Q: What are the target and the starting design?

A: The target is a CMP deaminase from Paenibacillus: MSQDELFMREAIKLSKLAVEHGNEPFGAILVKDGEIVFTNENQIYSATDPTFHAEAGLLRRFCEETHITDLHEYTLYSSCEPCYMCSGAMVWTNVGRLVYSASNMELCSILGEQGSPCSQIVFENSHHKPDITAGILREESLSILAAYFSHNTKG

The starting binder is a nanobody, numbered sequentially along its chain: QVQLVESGGGSVQAGGSLRLSCAASGKTSSIKIMGWFRQAPGKEREGVAALRVPSGITYYADSVKGRFTVSLDNAKNTVYLQMNSLKPEDTALYYCAALGLSQYMSPLRGFASYWGQGTQVTVSA

Computed backbone of the complex, before any changes:
Amino acid sequence: MSQDELFMREAIKLSKLAVEHGNEPFGAILVKDGEIVFTNENQIYSATDPTFHAEAGLLRRFCEETHITDLHEYTLYSSCEPCYMCSGAMVWTNVGRLVYSASNMELCSILGEQGSPCSQIVFENSHHKPDITAGILREESLSILAAYFSHNTKG
Amino acid sequence: QVQLVESGGGSVQAGGSLRLSCAASGKTSSIKIMGWFRQAPGKEREGVAALRVPSGITYYADSVKGRFTVSLDNAKNTVYLQMNSLKPEDTALYYCAALGLSQYMSPLRGFASYWGQGTQVTVSA
């Protein structure tokens, strides 16, 4: 099991915890020098804040708590490809590496929607792009997303 | 910009039926979910029924499942809520809602991008 897989499993655990806490199934961690230094889960409902995504919330909280604003030495692991907003937050904080599990295209397929490569669109139109590794433990994340978003489809 | 206009509210006796309509206009191609929320006096707004566009996958609150049916006329950009077997506890102001960021939100729990003005439904015992 690769180190990326071990870290991604922690982000995926946070996505499950987000659901248990009444939020959406998304989790993220921040890693530096092989150690988890920060974690966050989706809190849009519990915080009454539609911008409190796992990734953007992680970056906001980390920068506020540590006073570190340049994250080029850090790797962000996310259970799902970051949306437009969260990708922009990574540009603003200079995140060095992004690892994600399920892609936005795959999530949108589960939802029956037209998808987009949302993080790629942001990074390719920005002055900064993290090194990207996609698809780590993707089947595990997709299973969680499918179960969460499709349990009401049989009415 | 998207505008939502509800119609069809009113008063009915318990066991009766009503059909709500919500016509969407403007930049409707950005809509991913259309649906209905309601707010009774002294209570928080709650999701009732919604569907994803264009797939038509539907979602219902447990309290209305089997009694309410949400449907979409794609040609008219109009969503309907057929409410049967109405109960006094269904009394509320019903809002049409539309969401453009559905992939990150549950249809019945999400923060909607657009809201209608609301239409009153009153169910007498």

Q: Where does the nanobody sit?

A: Its CDR3 reaches target residues including Glu24, Tyr45, His53 and Tyr148, while CDR2 lies beside the target's Leu111 to Glu113 and its C-terminal tail. All structures and binding effects here are computed predictions, not measurements.

Q: What do T58V and Y59F do in the first trial?

A: In CDR2, Thr58 grazes the target's Asn152 and Thr153, while Tyr59 rests against Asn152 and hydrogen-bonds to the Phe149 backbone. The pair ranks far worse, with no reliable pose. Each edit removes a hydroxyl, but their effects cannot be separated.

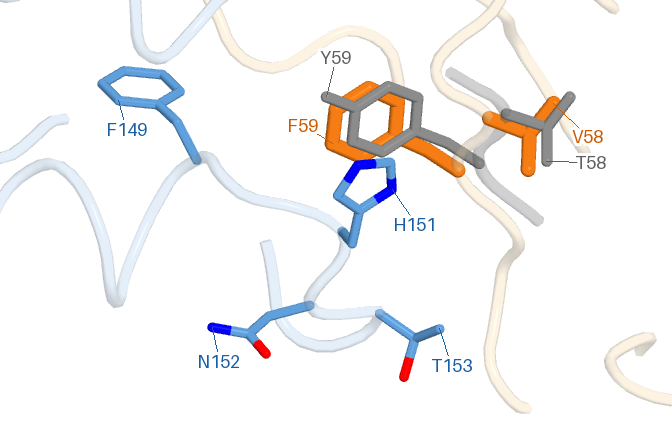
Y59F and T58V near target Phe149, Asn152 and Thr153, with old side chains gray, new ones orange and target residues blue. Dashes in these pictures mark polar contacts in a single prediction; the discussion ignores those that don't recur across predictions.

Q: And R52I with G110V?

A: Arg52 in CDR2 contacts the target's Leu111 and forms a salt bridge with Glu113; Gly110 in CDR3 brushes target Tyr45. Predicted affinity decreases sharply, and the binder's placement becomes uncertain. Isoleucine cannot form the salt bridge and valine may strain the loop, so either could be responsible.

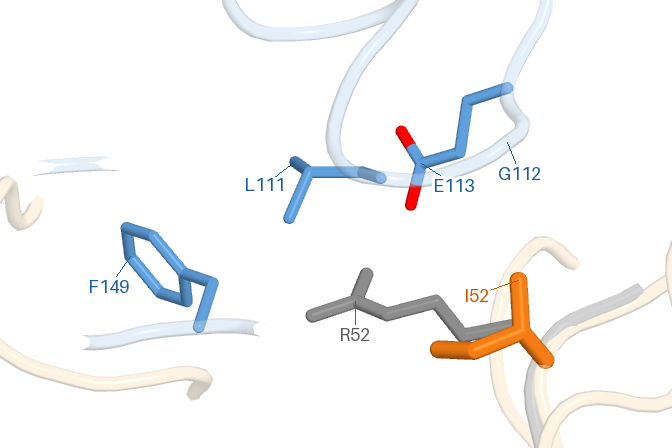
R52I, overlaid on the earlier pose, beside target Leu111 and Glu113.

Q: What about S106P with F111Q?

A: Both are in CDR3. Ser106 hydrogen-bonds to the target's Glu24 and Tyr45 through its backbone, and to Glu24 and Tyr148 through its hydroxyl. Phe111 covers target Ile44, Tyr45, Thr48 and Pro50. The modelled interface deteriorates greatly, leaving no dependable pose. Proline lacks both hydroxyl and backbone NH, and glutamine is polar, so both edits are suspect.

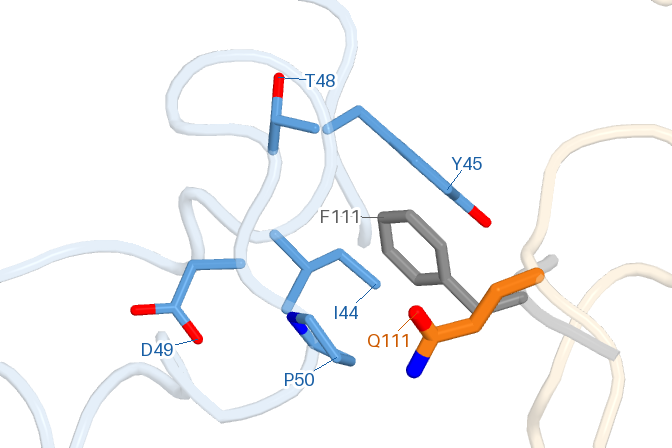
F111Q, overlaid on the earlier pose, near target Ile44, Tyr45 and Pro50.

Q: How does S106A fare alone?

A: It removes just the hydroxyl that bonds to the target's Glu24 and Tyr148. The design ranks far worse and cannot be placed with confidence. A methyl group probably offers nothing to replace those bonds.

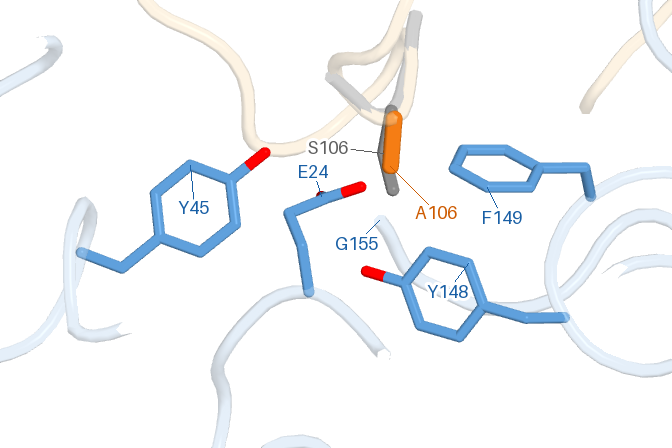
S106A near target Glu24, Tyr45 and Tyr148.

Q: What happens with Y59I and R109Y?

A: Tyr59 bonds to the target's Phe149 backbone; Arg109 in CDR3 bonds to the backbone of target Gly22 and leans on Tyr45. Predicted affinity decreases steeply, and no clear pose emerges. Both hydrogen bonds may be lost, but neither edit can be singled out.

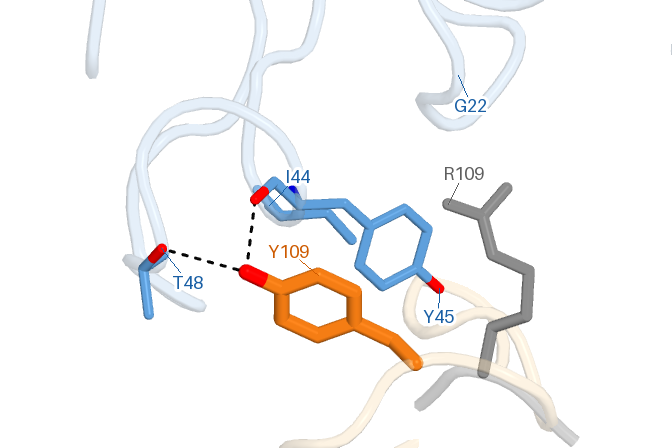
R109Y near target Gly22, Ile44 and Tyr45.

Q: And F111L?

A: Phe111 lies across the largely hydrophobic patch formed by the target's Ile44, Tyr45, Thr48 and Pro50. With leucine the design ranks much worse, and its pose is unreliable. Hydrophobicity alone seems insufficient; the patch probably suits a broad, flat ring.

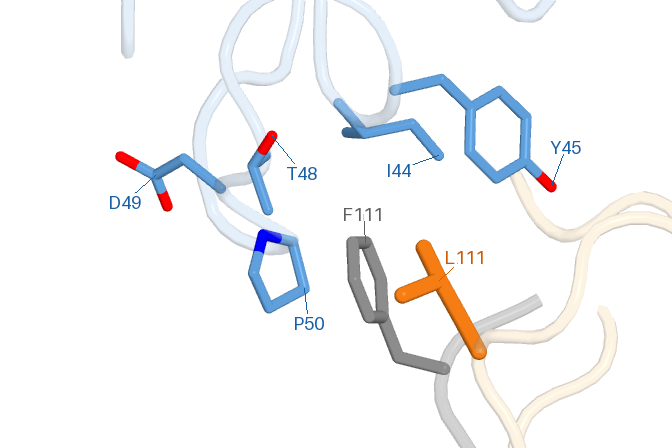
F111L beside target Ile44, Tyr45, Thr48 and Pro50.

Q: What do P54N and Y104L do?

A: Pro54 in CDR2 skims the target's Gly112. Tyr104 in CDR3 nestles against target Phe26, His53 and Cys83 and hydrogen-bonds to target Asn104. The modelled interface deteriorates. Asn54 remains peripheral, while Leu104 meets the target's Cys108 and Leu111 instead. The binder also loses hydrogen bonds from Tyr59 and Ser102, and Gln103's contact with target Leu107. Leucine may be too short for the pocket, though P54N could contribute.

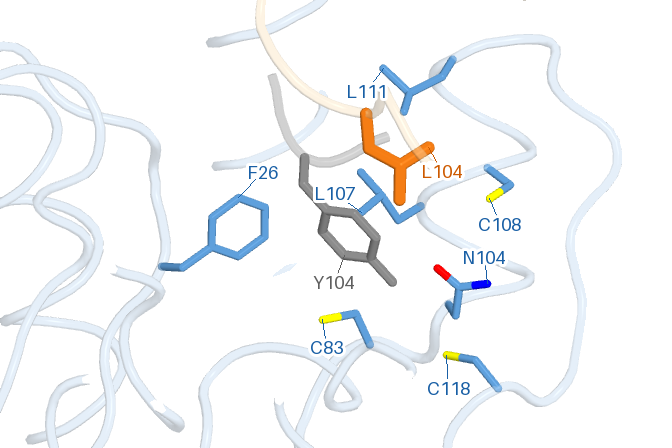
Y104L among target Phe26, Cys83, Asn104, Cys108 and Leu111.

Q: How about I57Q with Q103S?

A: Ile57 in CDR2 lightly touches the target's Leu111, and Gln103 in CDR3 lies along its helical Leu107 and Cys108. This variant ranks far worse, without a trustworthy pose. Both edits may weaken nonpolar contact with that helix, one by adding polarity and the other by shortening a side chain.

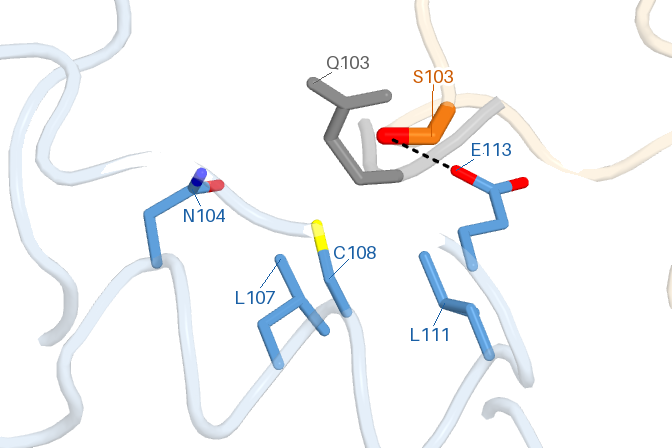
Q103S near target Leu107, Cys108 and Leu111.

Q: What does T58N change?

A: Thr58 makes only glancing contact with the target's Asn152 and Thr153. Predicted affinity decreases. Asn58 also brushes target Lys154 and Gly155, and the binder's Met105 settles against target Pro50. These contacts do not explain the decline.

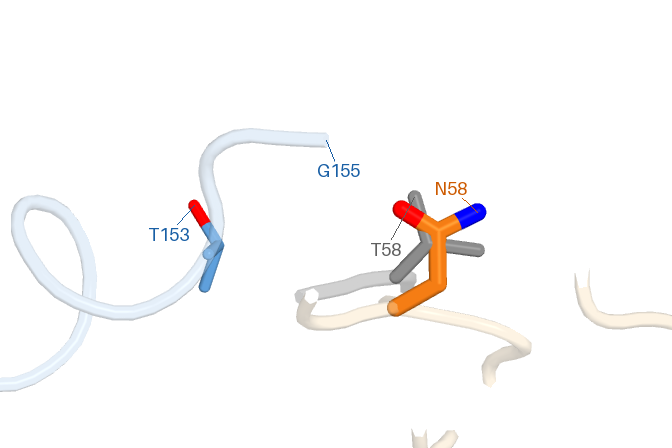
T58N beside target Thr153 and Gly155.

Q: And M105K?

A: Met105 in CDR3 sits loosely among the target's Glu24, Ile44, Tyr45, Pro50 and Phe149. The modelled interface deteriorates severely, and the pose becomes uncertain. A positive charge may be costly in these mostly nonpolar surroundings.

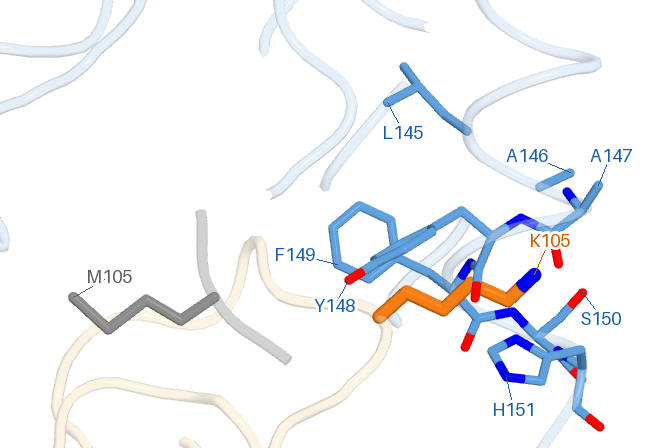
M105K, overlaid on the earlier pose, with target Tyr148, Phe149 and Ser150.

Q: What about S55L?

A: Ser55 in CDR2 sits against the target's Gly112. The design ranks worse, with no convincing placement. Leucine may be too bulky so close to the target's backbone.

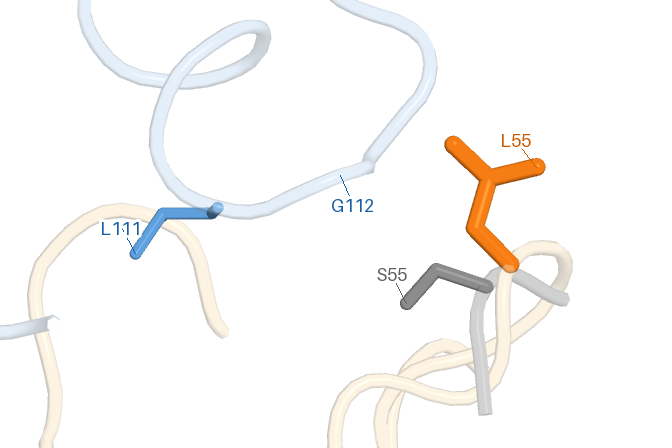
S55L beside target Leu111 and Gly112.

Q: How does S106K fare?

A: Ser106 bonds to the target's Glu24, Tyr45 and Tyr148. Predicted affinity decreases. Lysine lies against Tyr148 and bonds to its backbone, and the binder's Met105 gains contact with target Ile44. The bonds to Glu24 and Tyr45 disappear, however, which probably outweighs those gains.

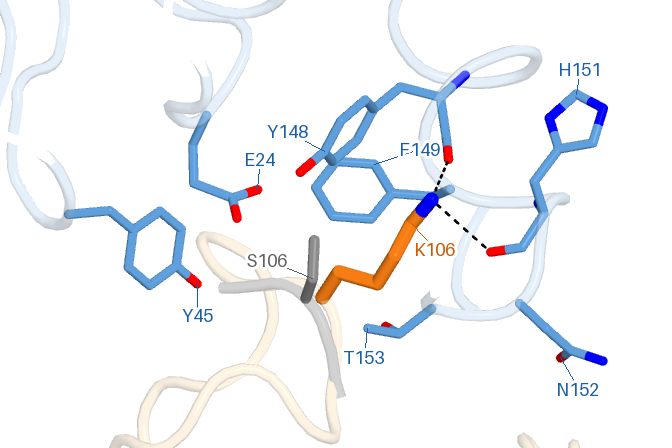
S106K near target Glu24, Tyr45 and Tyr148.

Q: And M105Q with S106H?

A: The best design so far is still the starting one, with Met105 loosely seated and Ser106 bonded to the target's Glu24, Tyr45 and Tyr148. The modelled interface improves, and both edits are carried forward.

Gln105 makes only light contacts. His106 keeps the backbone bonds to Glu24 and Tyr45 and rests against Tyr148. Elsewhere, the binder's Ile57 reaches target His151, its Gly110 bonds to target Tyr45, and its Gln103 trades target Leu107 for Leu111. The ring may compensate for serine's hydroxyl as alanine cannot, while preserving bonds that lysine loses. Neither edit is tested alone, so the credit stays with the pair.

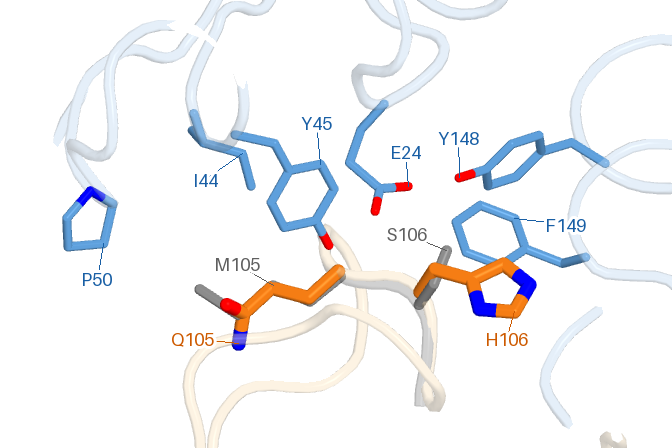
S106H and M105Q near target Glu24, Tyr45, Tyr148 and Phe149.

Q: What does T58L do to that design?

A: Thr58 now makes two hydrogen bonds to the backbone of the target's Asn152, one from its own backbone and one from its hydroxyl. Predicted affinity is essentially unchanged, and the edit is not kept. Leucine retains the backbone bond and leans on Asn152, while the binder's Gly110 loses its bond to target Tyr45. The added packing may offset the lost bonds.

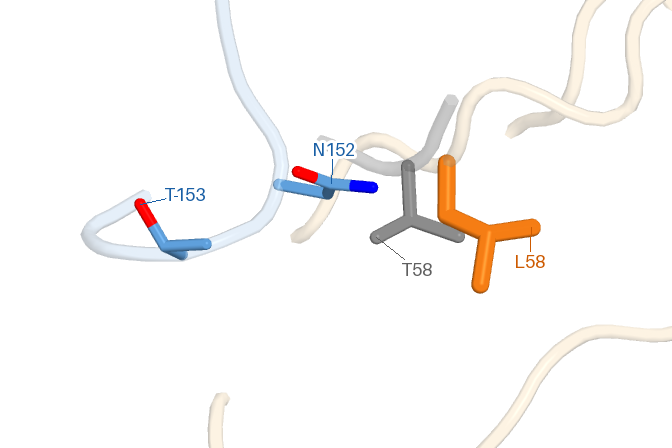
T58L beside target Asn152 and Thr153.

Q: And I57F?

A: In the best design so far, Ile57 rests against the target's His151. The variant ranks better, and the edit is kept. Phenylalanine spans target Leu111, Gly112 and His151. The binder's His106 gains contact with target Phe149, although Tyr59 loses its bond to that residue. The larger ring probably fills the gap between the target's helix and tail.

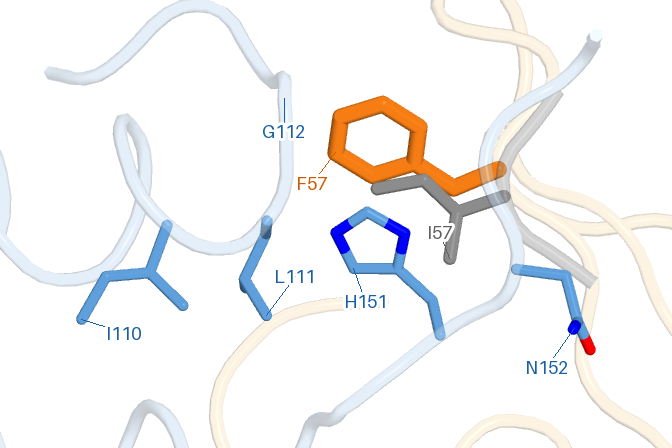
I57F among target Leu111, Gly112 and His151.

Q: Which design is best overall?

A: The one carrying I57F, M105Q and S106H. It ranks far better than the start, though its predicted interface is only moderately confident.

Its sequence is: QVQLVESGGGSVQAGGSLRLSCAASGKTSSIKIMGWFRQAPGKEREGVAALRVPSGFTYYADSVKGRFTVSLDNAKNTVYLQMNSLKPEDTALYYCAALGLSQYQHPLRGFASYWGQGTQVTVSA

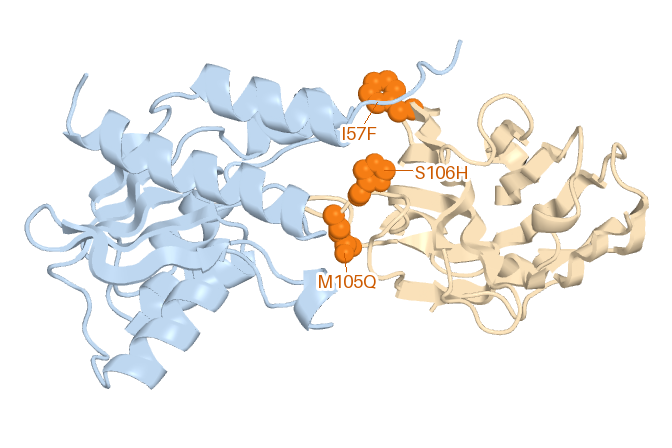
The final complex, with the target pale blue, the binder pale orange and the changed side chains as orange spheres.

Q: What does this target want from a binder?

A: The predictions favor aromatic rings at binder position 111, over target Ile44, Tyr45 and Pro50, and at 57, between target Leu111 and His151. They also favor His106 beside target Tyr148, paired with neutral Gln105, and a small residue at 55.

With less certainty, since they change only in paired edits, they favor keeping Tyr104 in the target's Phe26, His53 and Cys83 pocket, Arg52 opposite target Glu113, Arg109 by target Gly22, and the binder's Tyr59, Gln103 and Gly110. Position 58 bonds through its backbone and accepts threonine or leucine.

They argue against leucine at 55 or 111, asparagine at 58, lysine at 105, and alanine or lysine at 106.